Mutating an antibody against a plasmid stabilization protein

The target, a plasmid stabilization protein from the Microgenomates group: MYEVKFTPKGKRDLKKLSKDIRSRVVKKLEFYSKEPDPLEFSKPLVDLPPATHRFKVGSYRIAFYIEEKIIFIVRIRHRKDIYR

The starting antibody Fv: VH: EVQLVESGAEVKKPGASVKVSCKASGYTFTDHAIHWVRQAPGQRLEWMGWIRTFDGATKYSQKFQDRVTITRDTSASTAYMELSSLRSEDTAIYYCARLITYSYHYDEGNRDAYTSYWGQGTLVTVSS VL: QSALTQPASVSGSPGQSITISCTGTSSDIGGDNHVSWFQQHPGKAPKLMLYDVSNRPSGVSSRFSGSKSGNTASLTISGLQAEDEADYYCSSLDDSARIVFGGGTKLTVL

Structure prediction before any mutation:
Amino acid sequence: MYEVKFTPKGKRDLKKLSKDIRSRVVKKLEFYSKEPDPLEFSKPLVDLPPATHRFKVGSYRIAFYIEEKIIFIVRIRHRKDIYR
Amino acid sequence: EVQLVESGAEVKKPGASVKVSCKASGYTFTDHAIHWVRQAPGQRLEWMGWIRTFDGATKYSQKFQDRVTITRDTSASTAYMELSSLRSEDTAIYYCARLITYSYHYDEGNRDAYTSYWGQGTLVTVSS
Amino acid sequence: QSALTQPASVSGSPGQSITISCTGTSSDIGGDNHVSWFQQHPGKAPKLMLYDVSNRPSGVSSRFSGSKSGNTASLTISGLQAEDEADYYCSSLDDSARIVFGGGTKLTVL
Repeated sequence: MYEVKFTPKGKRDLKKLSKDIRSRVVKKLEFYSKEPDPLEFSKPLVDLPPATHRFKVGSYRIAFYIEEKIIFIVRIRHRKDIYR
Repeated sequence: EVQLVESGAEVKKPGASVKVSCKASGYTFTDHAIHWVRQAPGQRLEWMGWIRTFDGATKYSQKFQDRVTITRDTSASTAYMELSSLRSEDTAIYYCARLITYSYHYDEGNRDAYTSYWGQGTLVTVSS
Repeated sequence: QSALTQPASVSGSPGQSITISCTGTSSDIGGDNHVSWFQQHPGKAPKLMLYDVSNRPSGVSSRFSGSKSGNTASLTISGLQAEDEADYYCSSLDDSARIVFGGGTKLTVL
């Protein structure tokens, strides 16, 4: 079982989400933290240090790294393209 | 301006190893992975692997995983690709590249992250 | 491991539109996989034309557009010009975080 913690940026991102989205994110993070290998629900990241992986919750991506059975949430961002 | 500058051309005999360097400038080296891609004359692009520069983690192509080693030196802003047990079919141009592998909403002002940058290519010739 | 499938060649006349296909599997194209397109002129390194299926880098003409349906991504070039004559490669980030390139397509402008 893993613990979930937020970096300062991750916490700010969480607080910016609507109540519905935030609830879904928290519920999914609780689910992943109880899994034997949370990384099985993730994909690698290479260009968003210090994050190493991301989860997917709807259109949102949750960037994180793991240290000593703690999932550290670095960013929570909408996937939508940055260009139109 | 973002630049990737590779080491010079190499001529090797079968069974030898080659190590190509890729010096990055114009950006924070640890913010972006370096990929290695090769192209034999007249052939398609082949991805060899990436290195995540901030922690040194690697992923290799299944084709090359037994012979390729990718490393970096963060103090020199330089990545390296070493290919061992060379064969004549390893004759190719070897590129390092900074590629886009995801798109997320970013903080403003990071536009150079939305294109690719390639080294000039390093010709490695393996001849018996 | 398995290369993405592209036609070996495509041709068109100046001013026409052409489409280049790139077909893979659900593990490299079909999901939410990141798909890119590269243009390569002889003797030069590849240039990124599209990323994440349809996004254009700054400086890339709006004549280049992209789409994806099922396991197939497509590059469309409208208003063909002589300088569009080049090799074109698709690539994807597969579910194992490996890059997979297509076999390449030679575009000839007649």

The site combines a loop running from Lys43 to Ala51, strands carrying Arg54, Arg61, Arg75 and Arg77, and the stretch from Arg79 to Arg84. Antibody residues take the prefix H: or L: for the heavy or light chain and are numbered sequentially along each; target residues have no prefix. All structures and binding changes here are computed, not measured. Each mutant is made from, and compared with, the best design so far, called the working design.

Would leucine in place of H:Phe54, which rests on Pro49, Pro50 and Thr52, and phenylalanine in place of H:Leu99, which grazes Asp47, improve the antibody? The prediction is a lateral change, so the starting design stays. The pose shifts, H:Leu54 keeps only Pro50, and new contacts elsewhere along the loop may compensate.

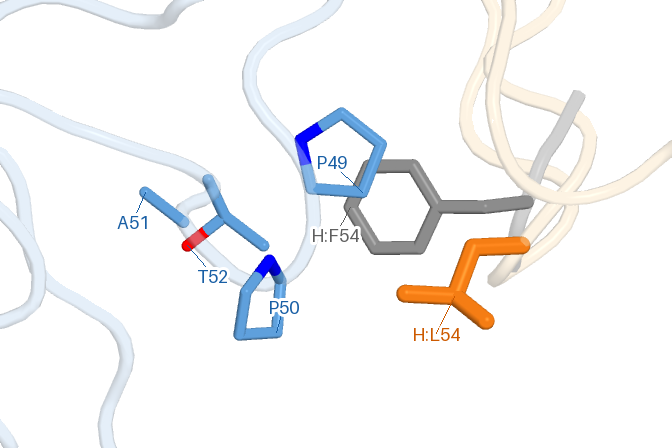
Leucine replacing H:Phe54 near Pro49, Pro50 and Thr52, with the old side chain gray, the new one orange and the target blue. Dashes in these pictures mark polar contacts in a single prediction; only those that persist from model to model count as bonds in the text.

Take glutamine in place of L:Arg56, which has no steady contact, and glutamate in place of L:Asp95, which forms a salt bridge with Lys43. Is this a weaker binder? It is predicted to be equivalent, and is not kept. Glutamate preserves the charge and the bridge, while the glutamine stays clear of the target.

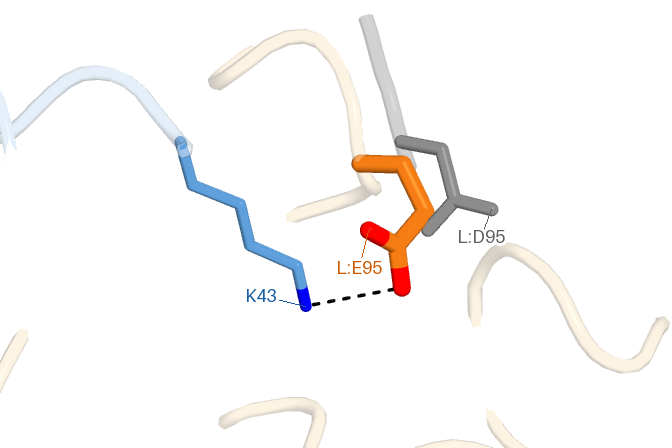
Glutamate replacing L:Asp95 beside Lys43.

H:Arg52 in CDR-H2 hydrogen-bonds to the backbone of Leu45 and Thr52, while H:Tyr104 in CDR-H3 hydrogen-bonds to Arg54 and lies against Arg61 and Arg77. With phenylalanine and isoleucine in their respective places, does the antibody hold on as well? No, its predicted hold is far poorer, with no reliable pose. Neither new side chain can hydrogen-bond, though the blame cannot be divided.

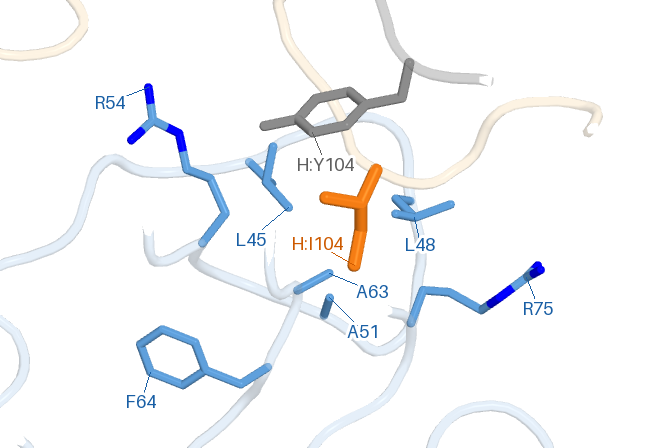
Isoleucine replacing H:Tyr104, overlaid on the earlier pose near Leu48, Arg54 and Ala63.

Does the antibody stick better with tyrosine in place of H:His32, which brushes Val46 and Asp47, and valine in place of L:Tyr51, a framework residue without steady contact? No, predicted binding stays roughly where it was, and neither is kept. The tyrosine packs against Asp47 and the valine against Tyr83, but CDR-H3 loses some packing, perhaps cancelling the gain.

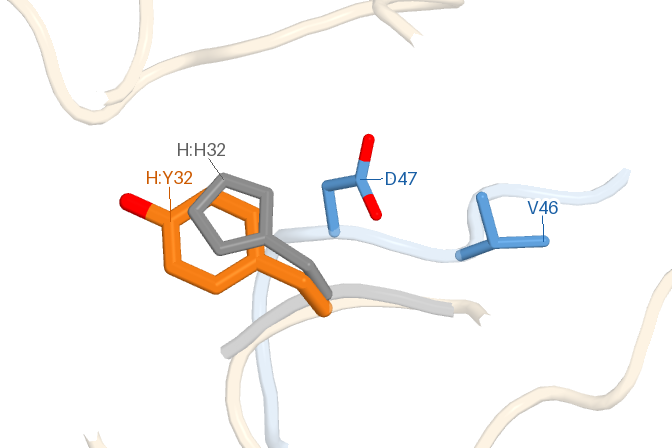
Tyrosine replacing H:His32 beside Val46 and Asp47.

Next come phenylalanine in place of H:Tyr104, the partner of Arg54, and histidine in place of the noncontacting L:Tyr51. Does binding go down? It stays level in the prediction, and the working design stands. The ring packs against Leu48, Arg61, Ala63 and Arg77, suggesting that the hydroxyl is dispensable here.

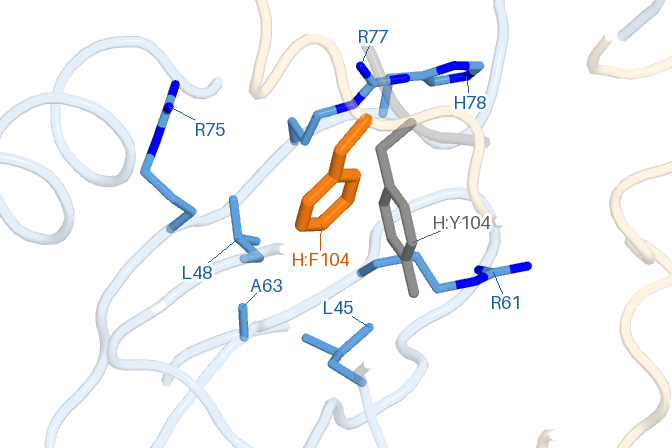
Phenylalanine replacing H:Tyr104 among Leu48, Arg61, Ala63 and Arg77.

L:Asp32 in CDR-L1 forms salt bridges with Arg54, Lys56 and Arg61, as L:Asp95 does with Lys43. How does the complex fare with arginine in place of the first and proline in place of the second? Its formation is predicted to be strongly disfavored, and no dependable pose emerges. Both acids are gone, and the arginine would probably be repelled by its basic neighbors.

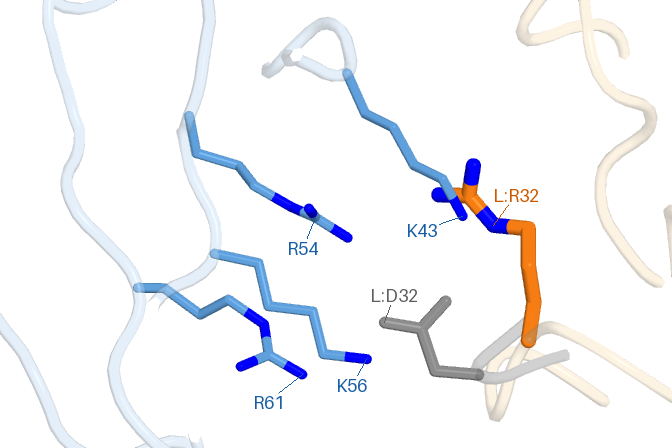
Arginine replacing L:Asp32, overlaid on the earlier pose near Arg54, Lys56 and Arg61.

Would tyrosine in place of H:His32, at the edge of Val46 and Asp47, improve matters alongside glutamate in place of L:Leu93, a CDR-L3 residue without steady contact? Yes, an improvement is predicted, and this becomes the working design. The tyrosine again meets Asp47, and H:Trp50 gains Pro44. The glutamate only grazes Lys43, while L:Asp95 loses its bridge. Extra negative charge may suit this basic site, but the contacts do not fully explain the gain.

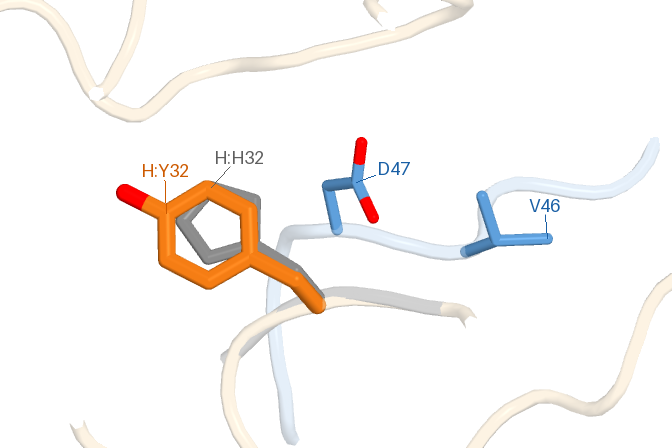
Tyrosine replacing H:His32 near Val46 and Asp47.

Consider isoleucine in place of H:Thr30, which skims Pro49, and tryptophan in place of H:His105, which now leans on Asp47 and hydrogen-bonds to its backbone. Is the binder weaker? It is predicted to be stronger, in fact, and both are carried forward. The isoleucine still only skims Pro49. The tryptophan settles among Leu45, Leu48, Ile62, Ala63, Arg54, Arg61, Arg75 and Arg77. It is the likelier contributor, since a broad ring suits a hydrophobic hollow rimmed by arginines.

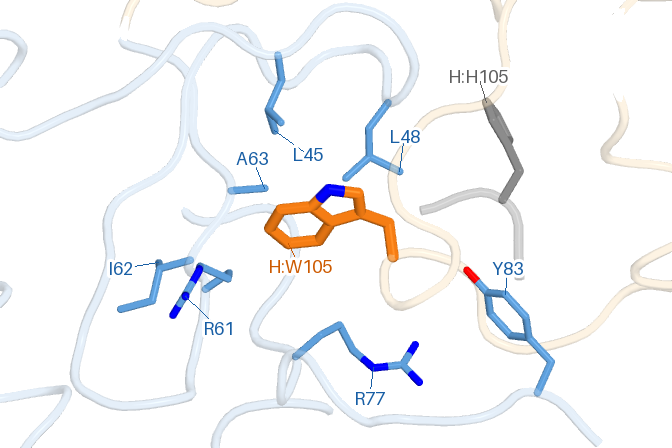
Tryptophan replacing H:His105 among Leu45, Leu48, Arg61 and Arg77, with the old binder overlaid on the new pose.

With phenylalanine in place of H:Ser103, which brushes Tyr83, and serine in place of L:Asp32, now paired with Arg61, does the antibody hold on as well? No, the modelled hold is much poorer. Neither newcomer makes steady contact, the pose shifts, and CDR-H3 loses hydrogen bonds to Arg77 and Asp47. The missing charge and the added bulk could both be responsible.

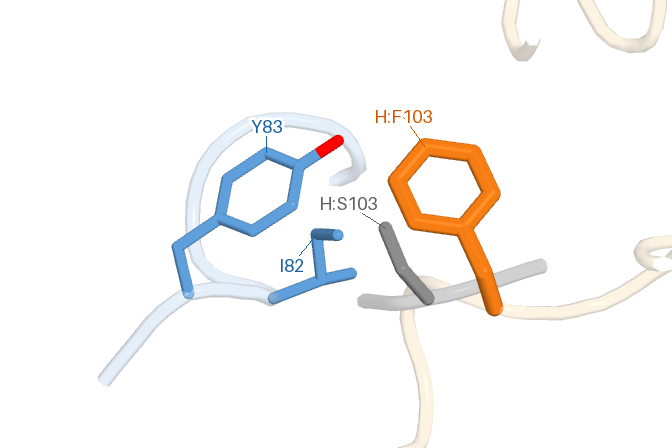
Phenylalanine replacing H:Ser103 near Ile82 and Tyr83.

H:Tyr102 now hydrogen-bonds to Lys43, and H:Tyr104 lies against Arg61 and Arg79, its backbone bonded to Arg77. Do lysine and serine in their respective places make the antibody stick better? No, predicted binding is worse. The lysine's backbone bonds to Arg54 and the serine to Asp47, but these apparently do not replace the lost aromatic packing.

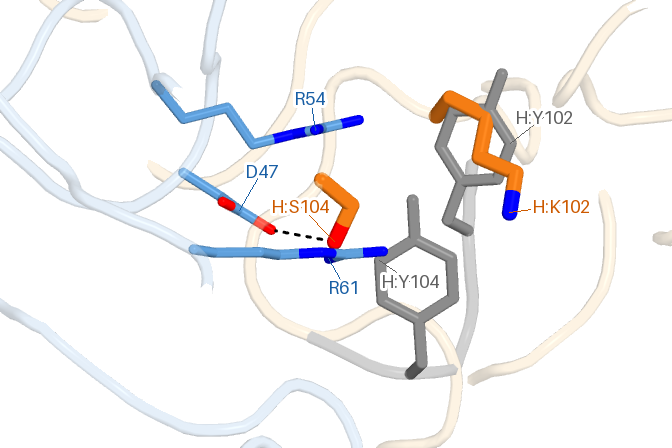
Lysine replacing H:Tyr102 and serine replacing H:Tyr104 near Asp47, Arg54 and Arg61, with the old binder overlaid on the new pose.

Does binding go down with arginine in place of H:Tyr104, which lies on Arg61 and Arg79, and phenylalanine in place of H:Trp105, which fills the hollow? Yes, it is predicted to fall. The arginine turns to Asp47, the smaller ring covers less of the hollow, and H:Asp107 loses its bridges to Arg75 and Arg77. Any of these may contribute.

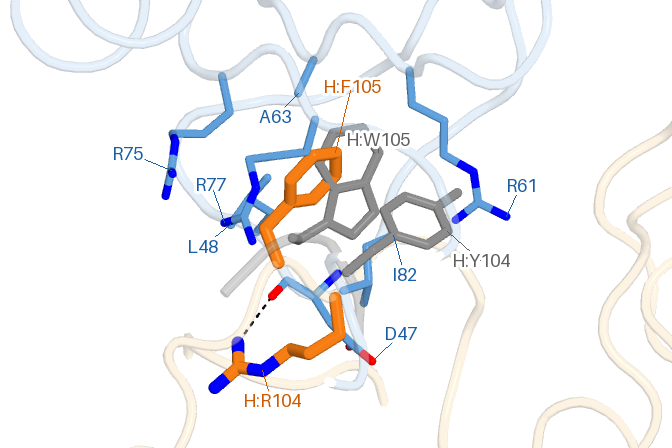
Arginine replacing H:Tyr104 and phenylalanine replacing H:Trp105 near Asp47, Leu48, Arg61 and Arg77.

What happens to the complex with aspartate in place of H:Tyr102, the partner of Lys43, and tryptophan in place of H:Glu108, which just reaches Tyr83 and Arg84? Its formation is predicted to be favored, and both join the working design. The tryptophan packs against Asp81 and Arg84, plausibly extending the interface. The aspartate has no steady contact, though its charge may help from a distance.

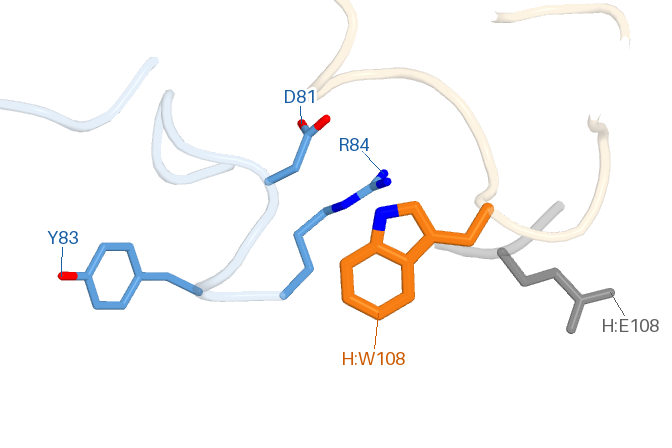
Tryptophan replacing H:Glu108 near Asp81, Tyr83 and Arg84.

On this background, would arginine in place of H:Tyr104, still on Arg61 and Arg79, and phenylalanine in place of H:Trp105, still in the hollow, be an improvement? No, the prediction is a lateral change, and they are not kept. The pose shifts, taking the arginine to Asp47 and the phenylalanine to Ile82. New contacts, including a bridge from H:Asp102 to Lys43, may offset the losses, so a mutation's cost seems to depend on its surroundings.

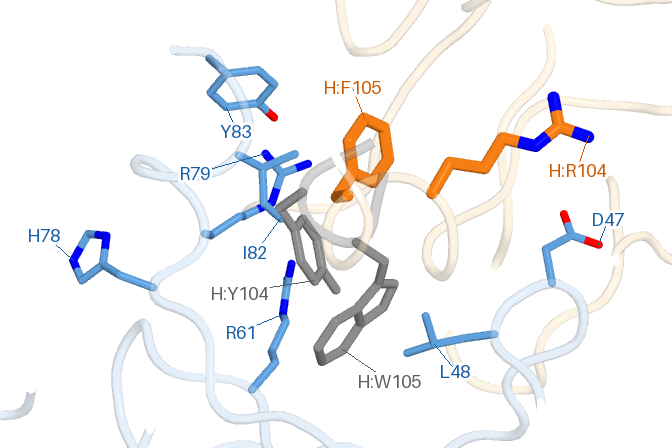
Arginine replacing H:Tyr104 and phenylalanine replacing H:Trp105 near Asp47, Arg61 and Ile82.

Now take glutamate in place of H:Asp55, which grazes Thr52, and glycine in place of H:Ser103, which grazes Asp81 and Arg84. Is this a weaker binder? Yes, it is predicted to be far weaker. The glutamate still grazes Thr52 and the glycine makes no steady contact. Neighbors lose packing on Pro44, Val46 and Asp47, although H:Arg52 gains hydrogen bonds. Glycine may loosen CDR-H3, but the contacts hardly explain so large a drop.

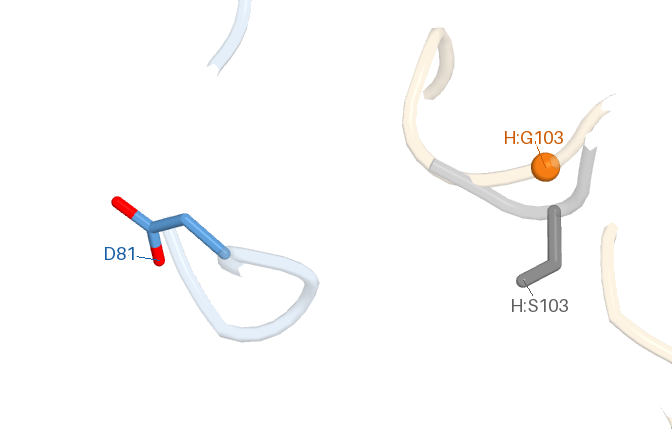
Glycine replacing H:Ser103 near Asp81.

With glutamate in place of H:Trp105, the occupant of the hollow, and tryptophan in place of L:Asp94, which brushes Lys43, does the antibody hold on as well? No, it is expected to hold far less well. The pose shifts, the glutamate merely skims Tyr83, the tryptophan finds no steady partner, and H:Tyr104 loses its contacts. An acid probably cannot serve this hydrophobic hollow, despite the arginine rim.

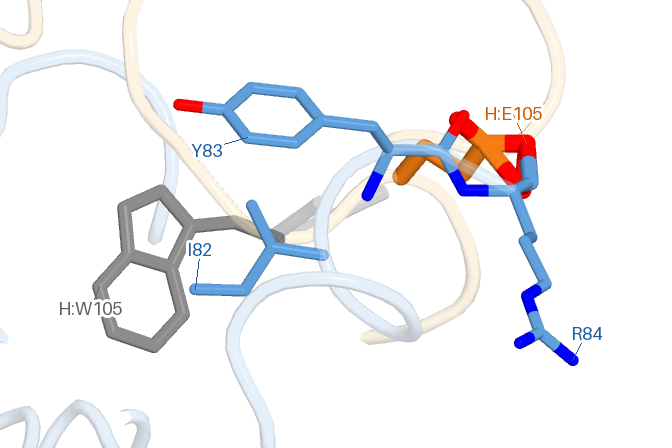
Glutamate replacing H:Trp105 near Ile82, Tyr83 and Arg84, with the old binder overlaid on the new pose.

Does the antibody stick better with histidine in place of H:Arg52, which bonds to the Leu45 and Thr52 backbone, and lysine in place of H:Tyr104, on Arg61 and Arg79? No, predicted binding is far worse, with no reliable pose. Position H:104 has tolerated a positive charge before, so suspicion falls on the shorter reach of histidine, though that mutation is never tested alone.

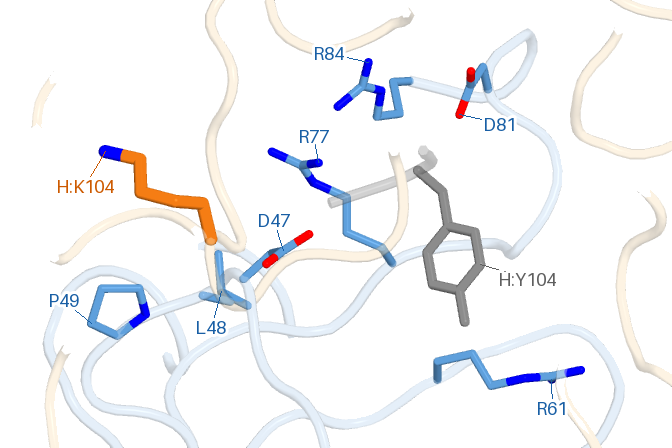
Lysine replacing H:Tyr104, overlaid on the earlier pose near Asp47, Arg61 and Arg77.

Does binding go down with phenylalanine in place of H:Tyr104, against Arg61 and Arg79, and threonine in place of L:Asp32, now salt-bridged to the same arginines? Yes, the prediction goes down. The ring keeps its partners and adds His78 and Ile82, whereas the threonine makes no steady contact. Since phenylalanine was tolerated earlier, the lost acid is the likelier cause.

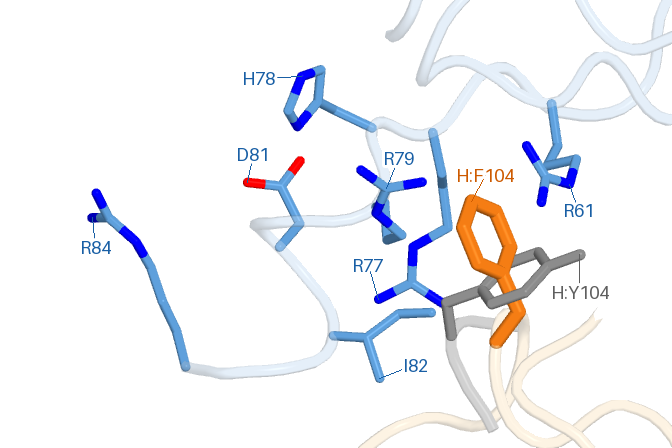
Phenylalanine replacing H:Tyr104 among Arg61, Arg77, Arg79 and Ile82.

How does the complex fare with threonine in place of L:Glu93, now salt-bridged to Lys43, and serine in place of L:Asp95, which only brushes that lysine? Its formation is predicted to be disfavored. The threonine loses contact and the serine still just brushes Lys43, suggesting that the lysine needs an acidic partner.

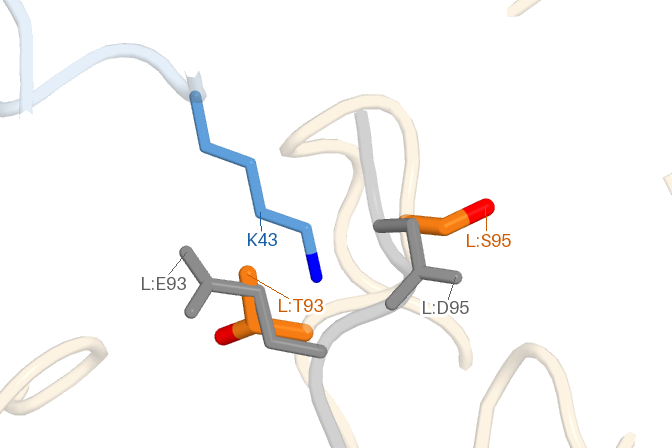
Threonine replacing L:Glu93 and serine replacing L:Asp95 beside Lys43.

The best design overall carries H:Ile30, H:Tyr32, H:Asp102, H:Trp105, H:Trp108 and L:Glu93. It has a confidently modelled interface and is predicted to bind far better than the start.

Its sequence: VH: EVQLVESGAEVKKPGASVKVSCKASGYTFIDYAIHWVRQAPGQRLEWMGWIRTFDGATKYSQKFQDRVTITRDTSASTAYMELSSLRSEDTAIYYCARLITDSYWYDWGNRDAYTSYWGQGTLVTVSS VL: QSALTQPASVSGSPGQSITISCTGTSSDIGGDNHVSWFQQHPGKAPKLMLYDVSNRPSGVSSRFSGSKSGNTASLTISGLQAEDEADYYCSSEDDSARIVFGGGTKLTVL

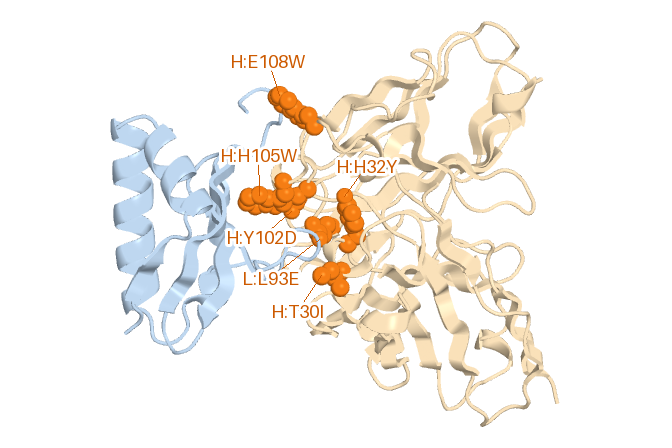
The whole final complex, with the target pale blue, the binder pale orange and the mutated side chains as orange spheres.

The predictions favor aromatic rings and well-placed acids against this target, although paired mutations leave individual credit uncertain. They favor tryptophan at H:105 for the hollow by Leu45, Leu48 and Ala63, an aromatic at H:104 against Arg61 and Arg79, and tryptophan at H:108 against Asp81 and Arg84. Acids belong at L:32, facing Arg61 and Arg79, and at L:93, facing Lys43. The Pro44 to Thr52 stretch is held by the rings of H:Tyr32, H:Trp50 and H:Phe54 and by backbone bonds from H:Arg52. The predictions argue against replacing that arginine, removing those acids, putting an acid in the hollow, or exchanging H:Ser103 for glycine or a bulky ring.